Side-chain substitutions in a nanobody against the SwnK carrier domain

The target is the carrier domain of the PKS-NRPS hybrid synthetase SwnK from Metarhizium robertsii.

Target sequence: QPTSELEQRIQAIWSDILGHDRFGIEDNFFRIGGDSVRIIRMQAALEKQLHRPVPTPKLFEHYTIKALAAYLAGTG

Starting nanobody, numbered sequentially along the chain: QLQLVESGGGLVQAGGSMRLSCAASRNIFVRTIGWHRQAPGKQRELVAKISLGGTDYADSVKGRFTISRDNTKNTVYLQMNSLKVEDTAVYYCAAESPFGEPAYWGQGTQVTVSS

Structure prediction before any mutation:
């Protein structure tokens, strides 16, 4: 269950790009239908919503909603 | 996936008021939610929208309609005051995708304003 605005934003993005919502904040993006093309789509959505750059390598490194949200919150 | 259900439509006399509700099946806190309407023979038009950044209204309804939301109920409302016959339409609730376009639509609720 997402508990922060960032977790909620990432969850909405994942649901839309993956086409399903059968996942939680600790699920591995690449095990639930994610791939490198979908990472690029995620990057675009995040940069549009957050109005700041999000480096592509960080999306591969932080591949759960929980981890990505923590990264984004820490680098603000 | 995200489902939206509109309610609250019906028949109302000109000058009257009506409140529409849009209940969402999932958390919609971070989404832009809009009310659209389609009158007979016309194109669907955006009436009002609400996002984390605020609200926006079509010129034709400014000052008469108010969009609001209750995040604890995953529900968005459209309060319609001083209704006119030209407000007669099917009203649709829509949620935007994270890419900024309407992606999830309700079935619509009919609003009929009689003179």
């Amino acid at each position: 269950q997402p508990t922060s605005e960032l977790e909620q934003r990432i969850q909405a993005i994942w649901s839309d790009i993956l086409g399903h919502d059968r996942f939680g904040i600790e699920d591995n993006f690449f095990r639930i239908g994610g791939d490198s093309v979908r990472i690029i789509r995620m990057q675009a959505a995040l940069e549009k919503q957050l109005h700041r750059p999000v480096p592509t390598p960080k999306l591969f490194e932080h591949y759960t909603i929980k981890a990505l949200a923590a990264y984004l919150a820490g680098t603000g | 996936q995200l489902q939206l259900v509109e309610s609250g439509g019906g028949l109302v006399q000109a000058g009257g008021s009506m409140r529409l509700s849009c209940a969402a099946s999932r958390n919609i806190f971070v989404r832009t939610i809009g009310w659209h309407r389609q009158a007979p023979g016309k194109q669907r038009e955006l009436v009002a929208k609400i996002s984390l950044g605020g609200t926006d209204y079509a010129d034709s309804v400014k000052g008469r309609f108010t969009i609001s939301r209750d995040n604890t109920k995953n529900t968005v409302y459209l309060q319609m005051n001083s209704l006119k016959v030209e407000d007669t339409a099917v009203y649709y609730c829509a949620a935007e995708s994270p890419f900024g376009e309407p992606a999830y639509w309700g079935q619509g609720t009919q609003v009929t304003v009689s003179s």

All structures and binding effects here come from computation, not from experiment.

1. Would Ser97Ala/Phe99Val in CDR3 likely compromise the binder's hold on the target? Prediction: Yes, likely weakening it. In the starting design, Phe99 rests against target Arg41 and Ala45, while Ser97 grazes target Asp16. The variant cannot be placed reliably on the target. Valine may be too short to replace the ring, though either substitution could contribute. The starting design remains the current lead.

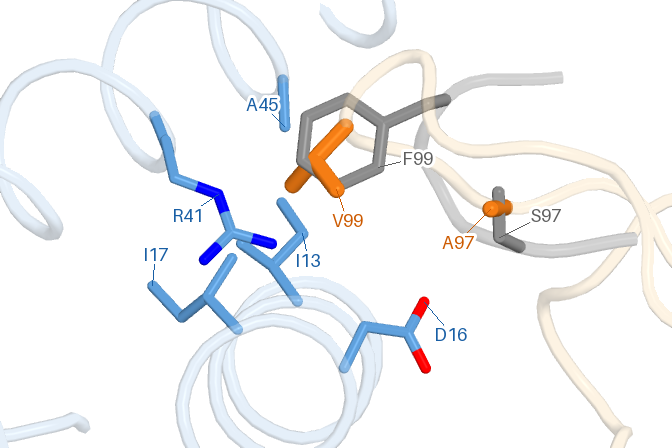
Ser97Ala/Phe99Val near target Asp16, Arg41 and Ala45, with old side chains gray, new ones orange and target residues blue. Each close-up shows one of several predicted models, with close polar atoms joined by dashes; some don't hold up in repeat predictions, and the text doesn't count them.

2. Is there any binding benefit from Ser97Asn/Phe99Tyr? Prediction: Yes, a predicted benefit. Asn97 skims target Asp16 as serine did. Tyr99 keeps the contact with target Ala45, adds Ala44, and trades packing against Arg41 for a hydrogen bond to its backbone. A ring tipped with a hydroxyl plausibly suits this patch, although its effect is not isolated. Both substitutions enter the current lead.

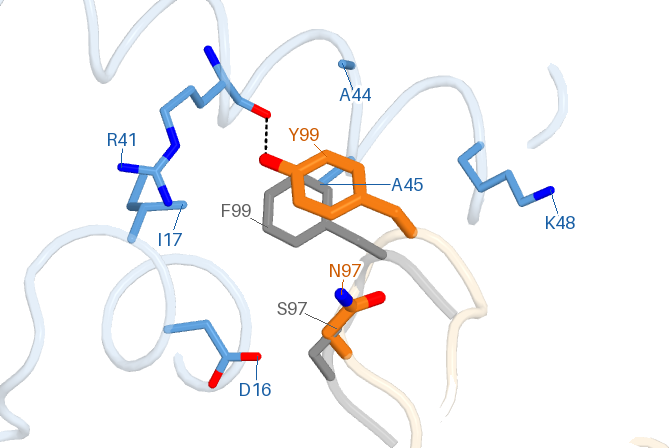
Ser97Asn/Phe99Tyr with target Asp16, Arg41, Ala44 and Ala45.

3. Consider Asn27Gln/Val30Thr in CDR1. Does it raise, lower, or preserve binding? Prediction: Lowers it sharply in the model. Asn27 lightly touches target Gln8, and Val30 lies against target Gln8 and Arg9; the variant has no dependable pose. Threonine keeps valine's shape but swaps a methyl for a hydroxyl, perhaps spoiling nonpolar packing. The longer Gln27 could also interfere. Neither is kept.

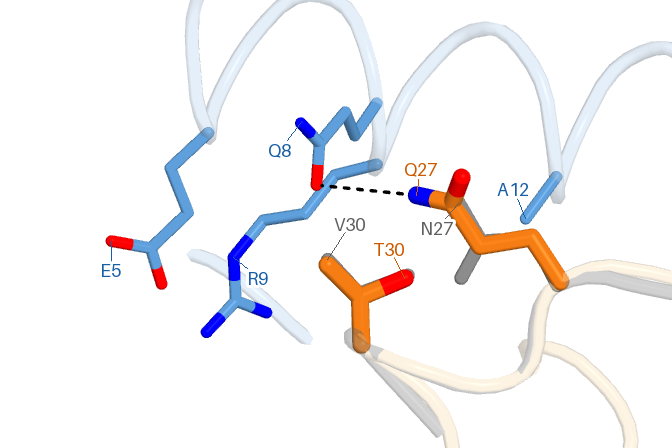
Asn27Gln/Val30Thr beside target Gln8 and Arg9.

4. Would Arg31Met/Tyr104Phe likely loosen the binder's grip? Prediction: Yes, probably severely. Both original residues engage target Asp16, CDR1's Arg31 through a salt bridge and CDR3's Tyr104 through a hydrogen bond and packing. Methionine lacks the charge and phenylalanine the hydroxyl, so the carboxylate presumably loses these partners. No credible complex emerges, and the current lead stands.

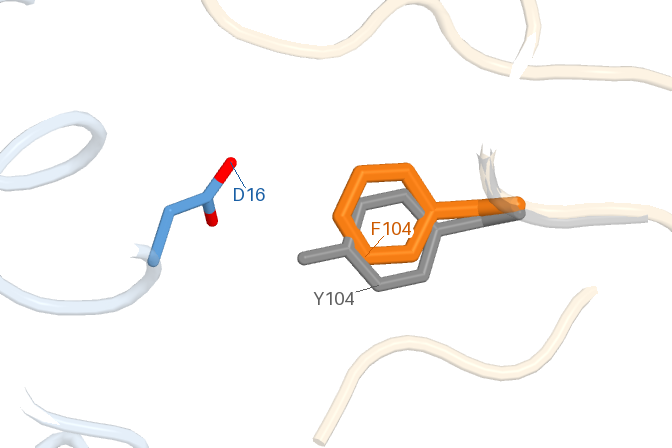
Tyr104Phe at target Asp16, with the variant laid onto the earlier design's pose.

5. Does binding gain anything from Arg26Lys/Tyr99Ala? Prediction: Nothing; the pair is a major predicted liability and is dropped. Arg26 in CDR1 forms a salt bridge with target Asp21, which lysine could in principle retain. Alanine, however, cannot reproduce Tyr99's reach to target Arg41, Ala44 and Ala45. That seems the likelier cause, but the variant's placement is too uncertain to tell.

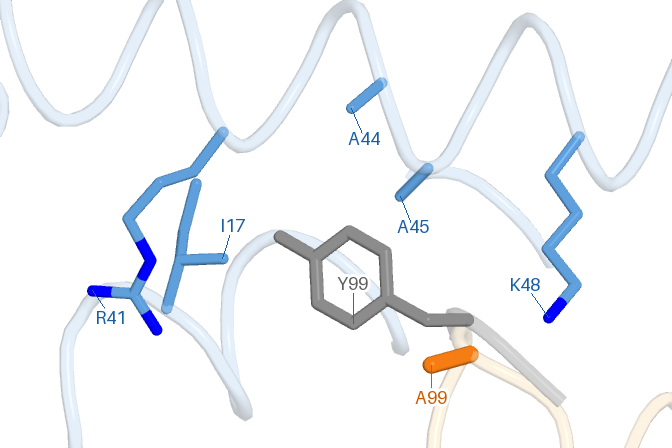
Tyr99Ala facing target Arg41, Ala44 and Ala45.

6. Consider Leu52Ile in CDR2. Does it raise, lower, or preserve binding? Prediction: Roughly preserves it, as computed. Both isomers sit against target Glu5, suggesting that this contact is insensitive to where the side chain branches. The current lead keeps Leu52.

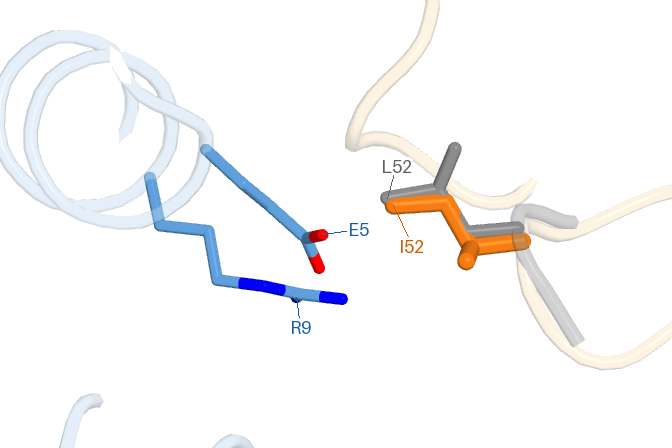
Leu52Ile next to target Glu5 and Arg9.

7. Would Phe29Tyr/Gly100Leu likely compromise the binder's hold? Prediction: Unlikely; the hold would probably tighten. In CDR1, Phe29 only brushes target Gln8, whereas Tyr29 settles against it. In CDR3, Gly100 scarcely reaches target Lys48, whereas Leu100 packs against it, plausibly along the lysine's hydrocarbon stem. Either fuller contact could explain the gain, and both substitutions are carried forward.

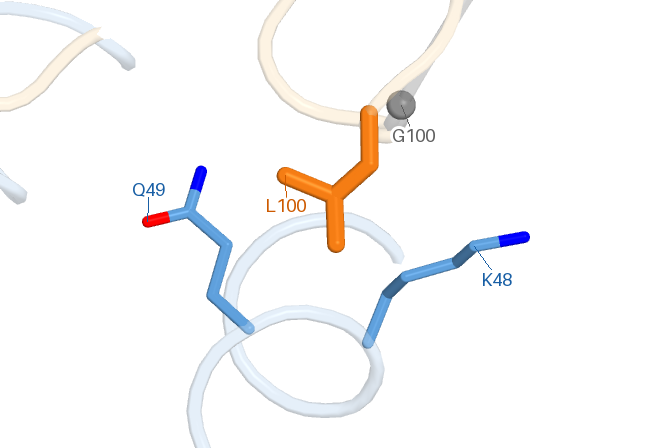
Gly100Leu with target Lys48 and Gln49.

8. Is there any binding benefit from Pro98Lys/Tyr104Asn? Prediction: None; a large loss is expected. Pro98 in CDR3 nestles against target Ile13 and Asp16, and its backbone hydrogen-bonds to target Gln49. A long, charged lysine may not fit there, while asparagine may fall short of Tyr104's partner, target Asp16. The variant finds no convincing pose and is set aside.

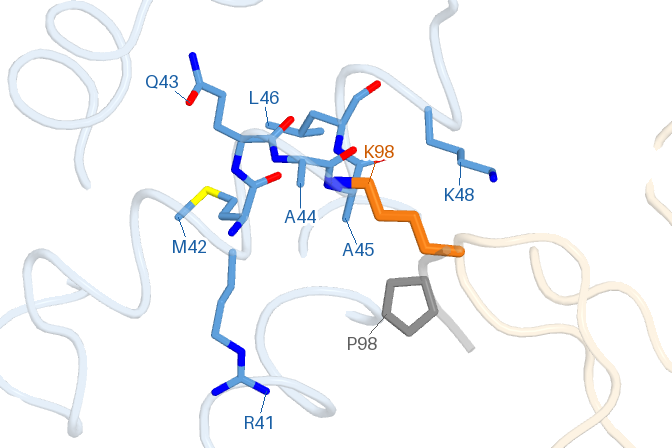
Pro98Lys, overlaid on the earlier design's pose, near target Arg41, Ala45 and Lys48.

9. Consider Tyr29Phe/Val30Lys. Does binding rise, fall, or hold steady? Prediction: Modelled binding falls steeply. Tyr29 and Val30 both lean on target Gln8, with Val30 also meeting target Arg9; the new contacts cannot be assigned. Phe29 was compatible with earlier complexes, so suspicion falls mainly on lysine, which would bring length and positive charge beside Arg9. The current lead is unchanged.

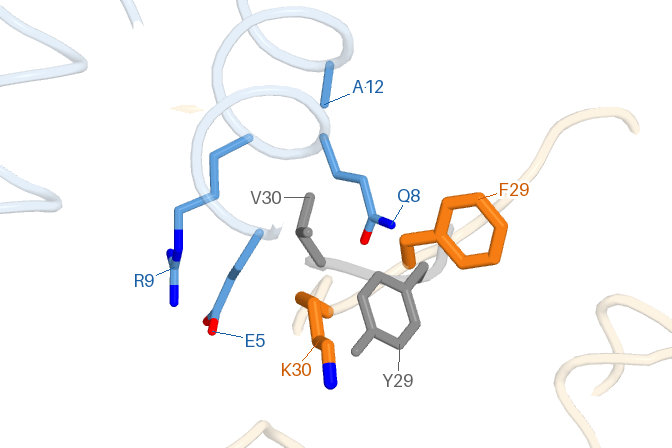
Tyr29Phe/Val30Lys beside target Glu5, Gln8 and Arg9.

10. Would Tyr99Met/Tyr104Asn likely weaken the binder's hold? Prediction: Yes, likely by a wide margin. Each tyrosine combines packing with hydrogen bonding, Tyr99 on the target helix bearing Arg41 and Tyr104 at target Asp16. Neither replacement offers a hydroxyl on a rigid ring, which may be why no trustworthy complex results. This pair cannot separate the two effects, and it is discarded.

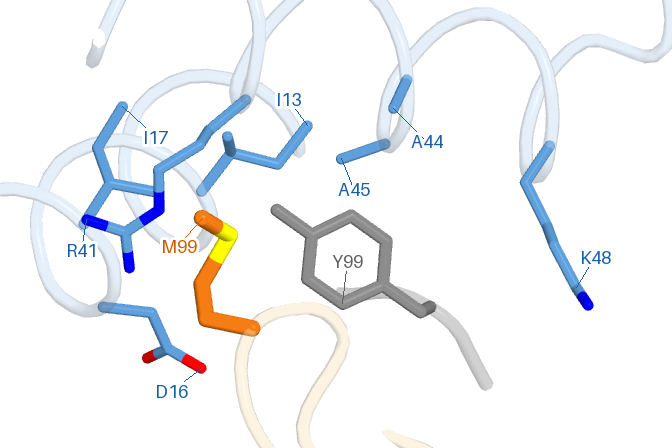
Tyr99Met, superimposed on the earlier design's pose, with target Arg41, Ala44 and Ala45.

11. Does Val30Trp/Tyr104Arg bring any binding benefit? Prediction: None; it is a serious computed liability. Tryptophan may crowd the spot where Val30 meets target Gln8 and Arg9. Arginine could pair with target Asp16, but need not reproduce Tyr104's packing and hydrogen-bond geometry. With no reliable pose, both explanations remain tentative. The current lead stays.

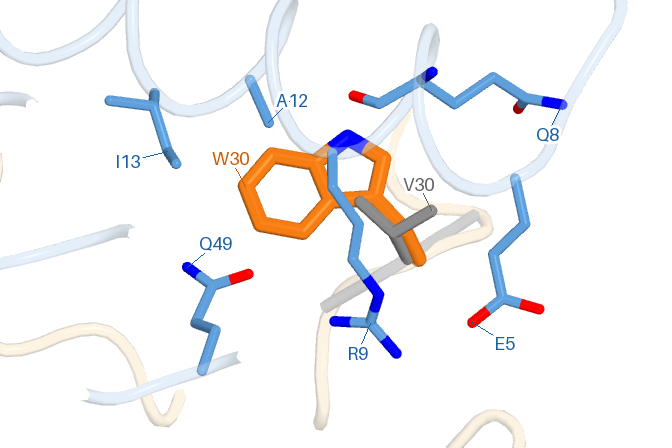
Val30Trp, placed on the earlier design's pose, among target Gln8, Arg9 and Ala12.

12. Consider Arg31His. Does it raise, lower, or preserve binding? Prediction: Greatly lowers expected binding. Arg31 forms a salt bridge with target Asp16, and with histidine the binder has no well-defined position. Histidine is shorter and mostly uncharged at neutral pH, so reach and charge probably matter here, consistent with the uncharged methionine in variant 4. Arg31 is retained.

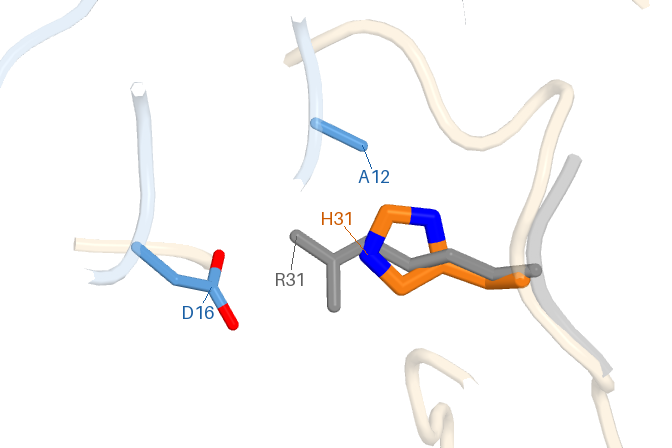
Arg31His, laid onto the earlier design's pose, near target Ala12 and Asp16.

13. Would Tyr99Met alone likely compromise the hold? Prediction: Yes, likely to a large degree. Tyr99 covers target Ala44 and Ala45 and hydrogen-bonds to the Arg41 backbone, whereas methionine yields no dependable arrangement. Hydrophobicity alone is apparently insufficient. This substitution could account for variant 10's loss, leaving the cost of Tyr104Asn unknown. The current lead keeps Tyr99.

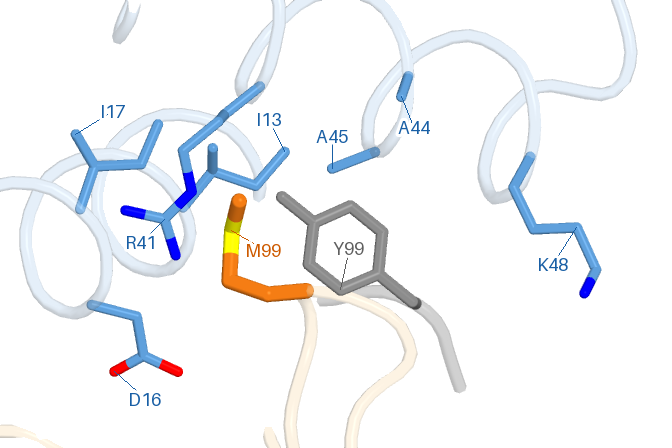
Tyr99Met opposite target Arg41, Ala44, Ala45 and Lys48.

14. Is there any binding benefit from Pro98Ala? Prediction: Yes, a large predicted benefit. Ala98 preserves proline's packing against target Ile13 and Asp16 and the backbone hydrogen bond to target Gln49. Its backbone now also bonds to Asp16. Proline has no amide hydrogen to donate, so alanine probably helps by supplying one while staying small, unlike the lysine of variant 8. This becomes the current lead.

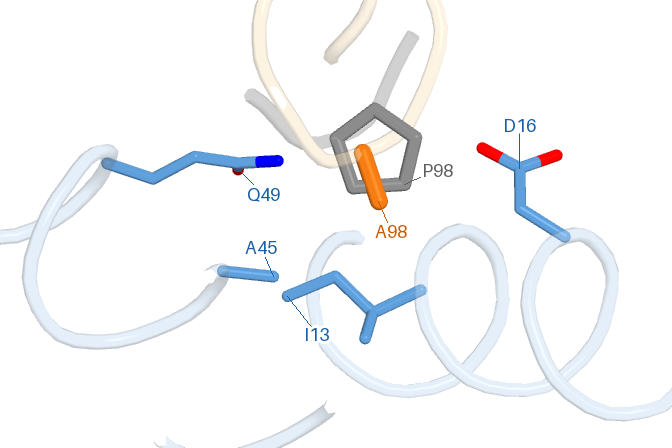
Pro98Ala among target Ile13, Asp16 and Gln49.

15. Consider Val30Tyr/Tyr99Asp. Does it strengthen, weaken, or preserve binding? Prediction: Weakens it drastically in the model. In the current lead, Tyr99 bonds to target Arg41's backbone, rests on Ala45, and uses its own backbone to bond to target Lys48. Aspartate replaces its ring with a short, charged group, while Tyr30 may be too bulky for valine's place against target Gln8 and Arg9. The complex is unresolved, and neither substitution is adopted.

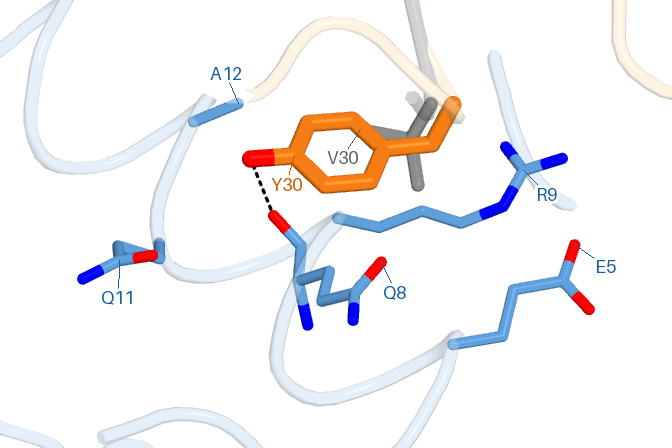
Val30Tyr near target Gln8, Arg9 and Ala12.

16. Would Val30Leu/Leu100His likely loosen the binder's grip? Prediction: Yes, probably a great deal. Val30 fits against target Gln8 and Arg9, and Leu100 now spans target Lys48 and Gln49. Leucine may overfill the first site, and polar histidine may pack poorly at the second, but no reliable pose is available to distinguish these causes. The current lead is retained.

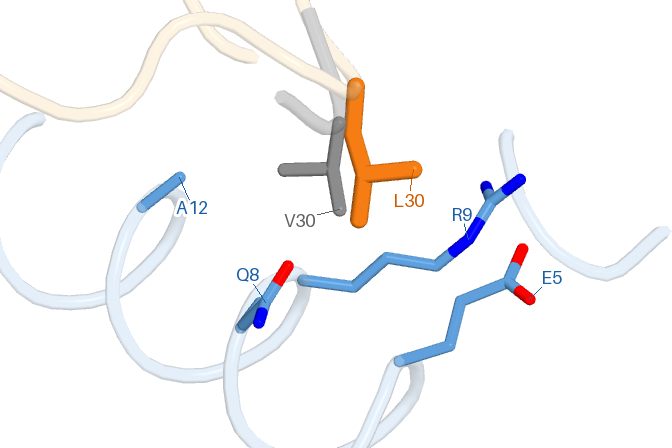
Val30Leu alongside target Glu5, Gln8, Arg9 and Ala12.

The best design overall is variant 14, carrying Phe29Tyr/Ser97Asn/Pro98Ala/Phe99Tyr/Gly100Leu. It is predicted to bind far better than the start, with a confidently modelled interface.

Final sequence: QLQLVESGGGLVQAGGSMRLSCAASRNIYVRTIGWHRQAPGKQRELVAKISLGGTDYADSVKGRFTISRDNTKNTVYLQMNSLKVEDTAVYYCAAENAYLEPAYWGQGTQVTVSS

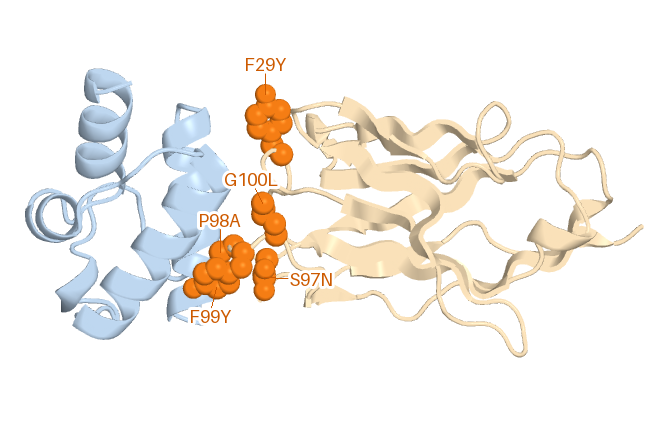
The whole final complex, with the target pale blue, the binder pale orange and side chains that differ from the start as orange spheres.

The predictions favor a binder that surrounds target Asp16 with a long, positive arginine at position 31, a tyrosine at 104, and a small residue with a free backbone NH at 98, where alanine also meets target Ile13. Along the target helix from Arg41 to Gln49, they favor a hydroxyl-bearing ring at binder position 99 and nonpolar leucine at 100. Leu100 shares its credit with Tyr29, and the separate value of Asn97 is unknown.

Elsewhere, the favored binder sets compact, nonpolar Val30 against target Gln8 and Arg9, hydrogen-bonding Asn27 at target Gln8, and positive Arg26 at target Asp21. Either leucine or isoleucine at 52 suits target Glu5. The predictions argue most directly against histidine at 31, proline at 98 and methionine at 99. They also discourage making Val30 larger or more polar and replacing Tyr104, although those changes appear only alongside other substitutions.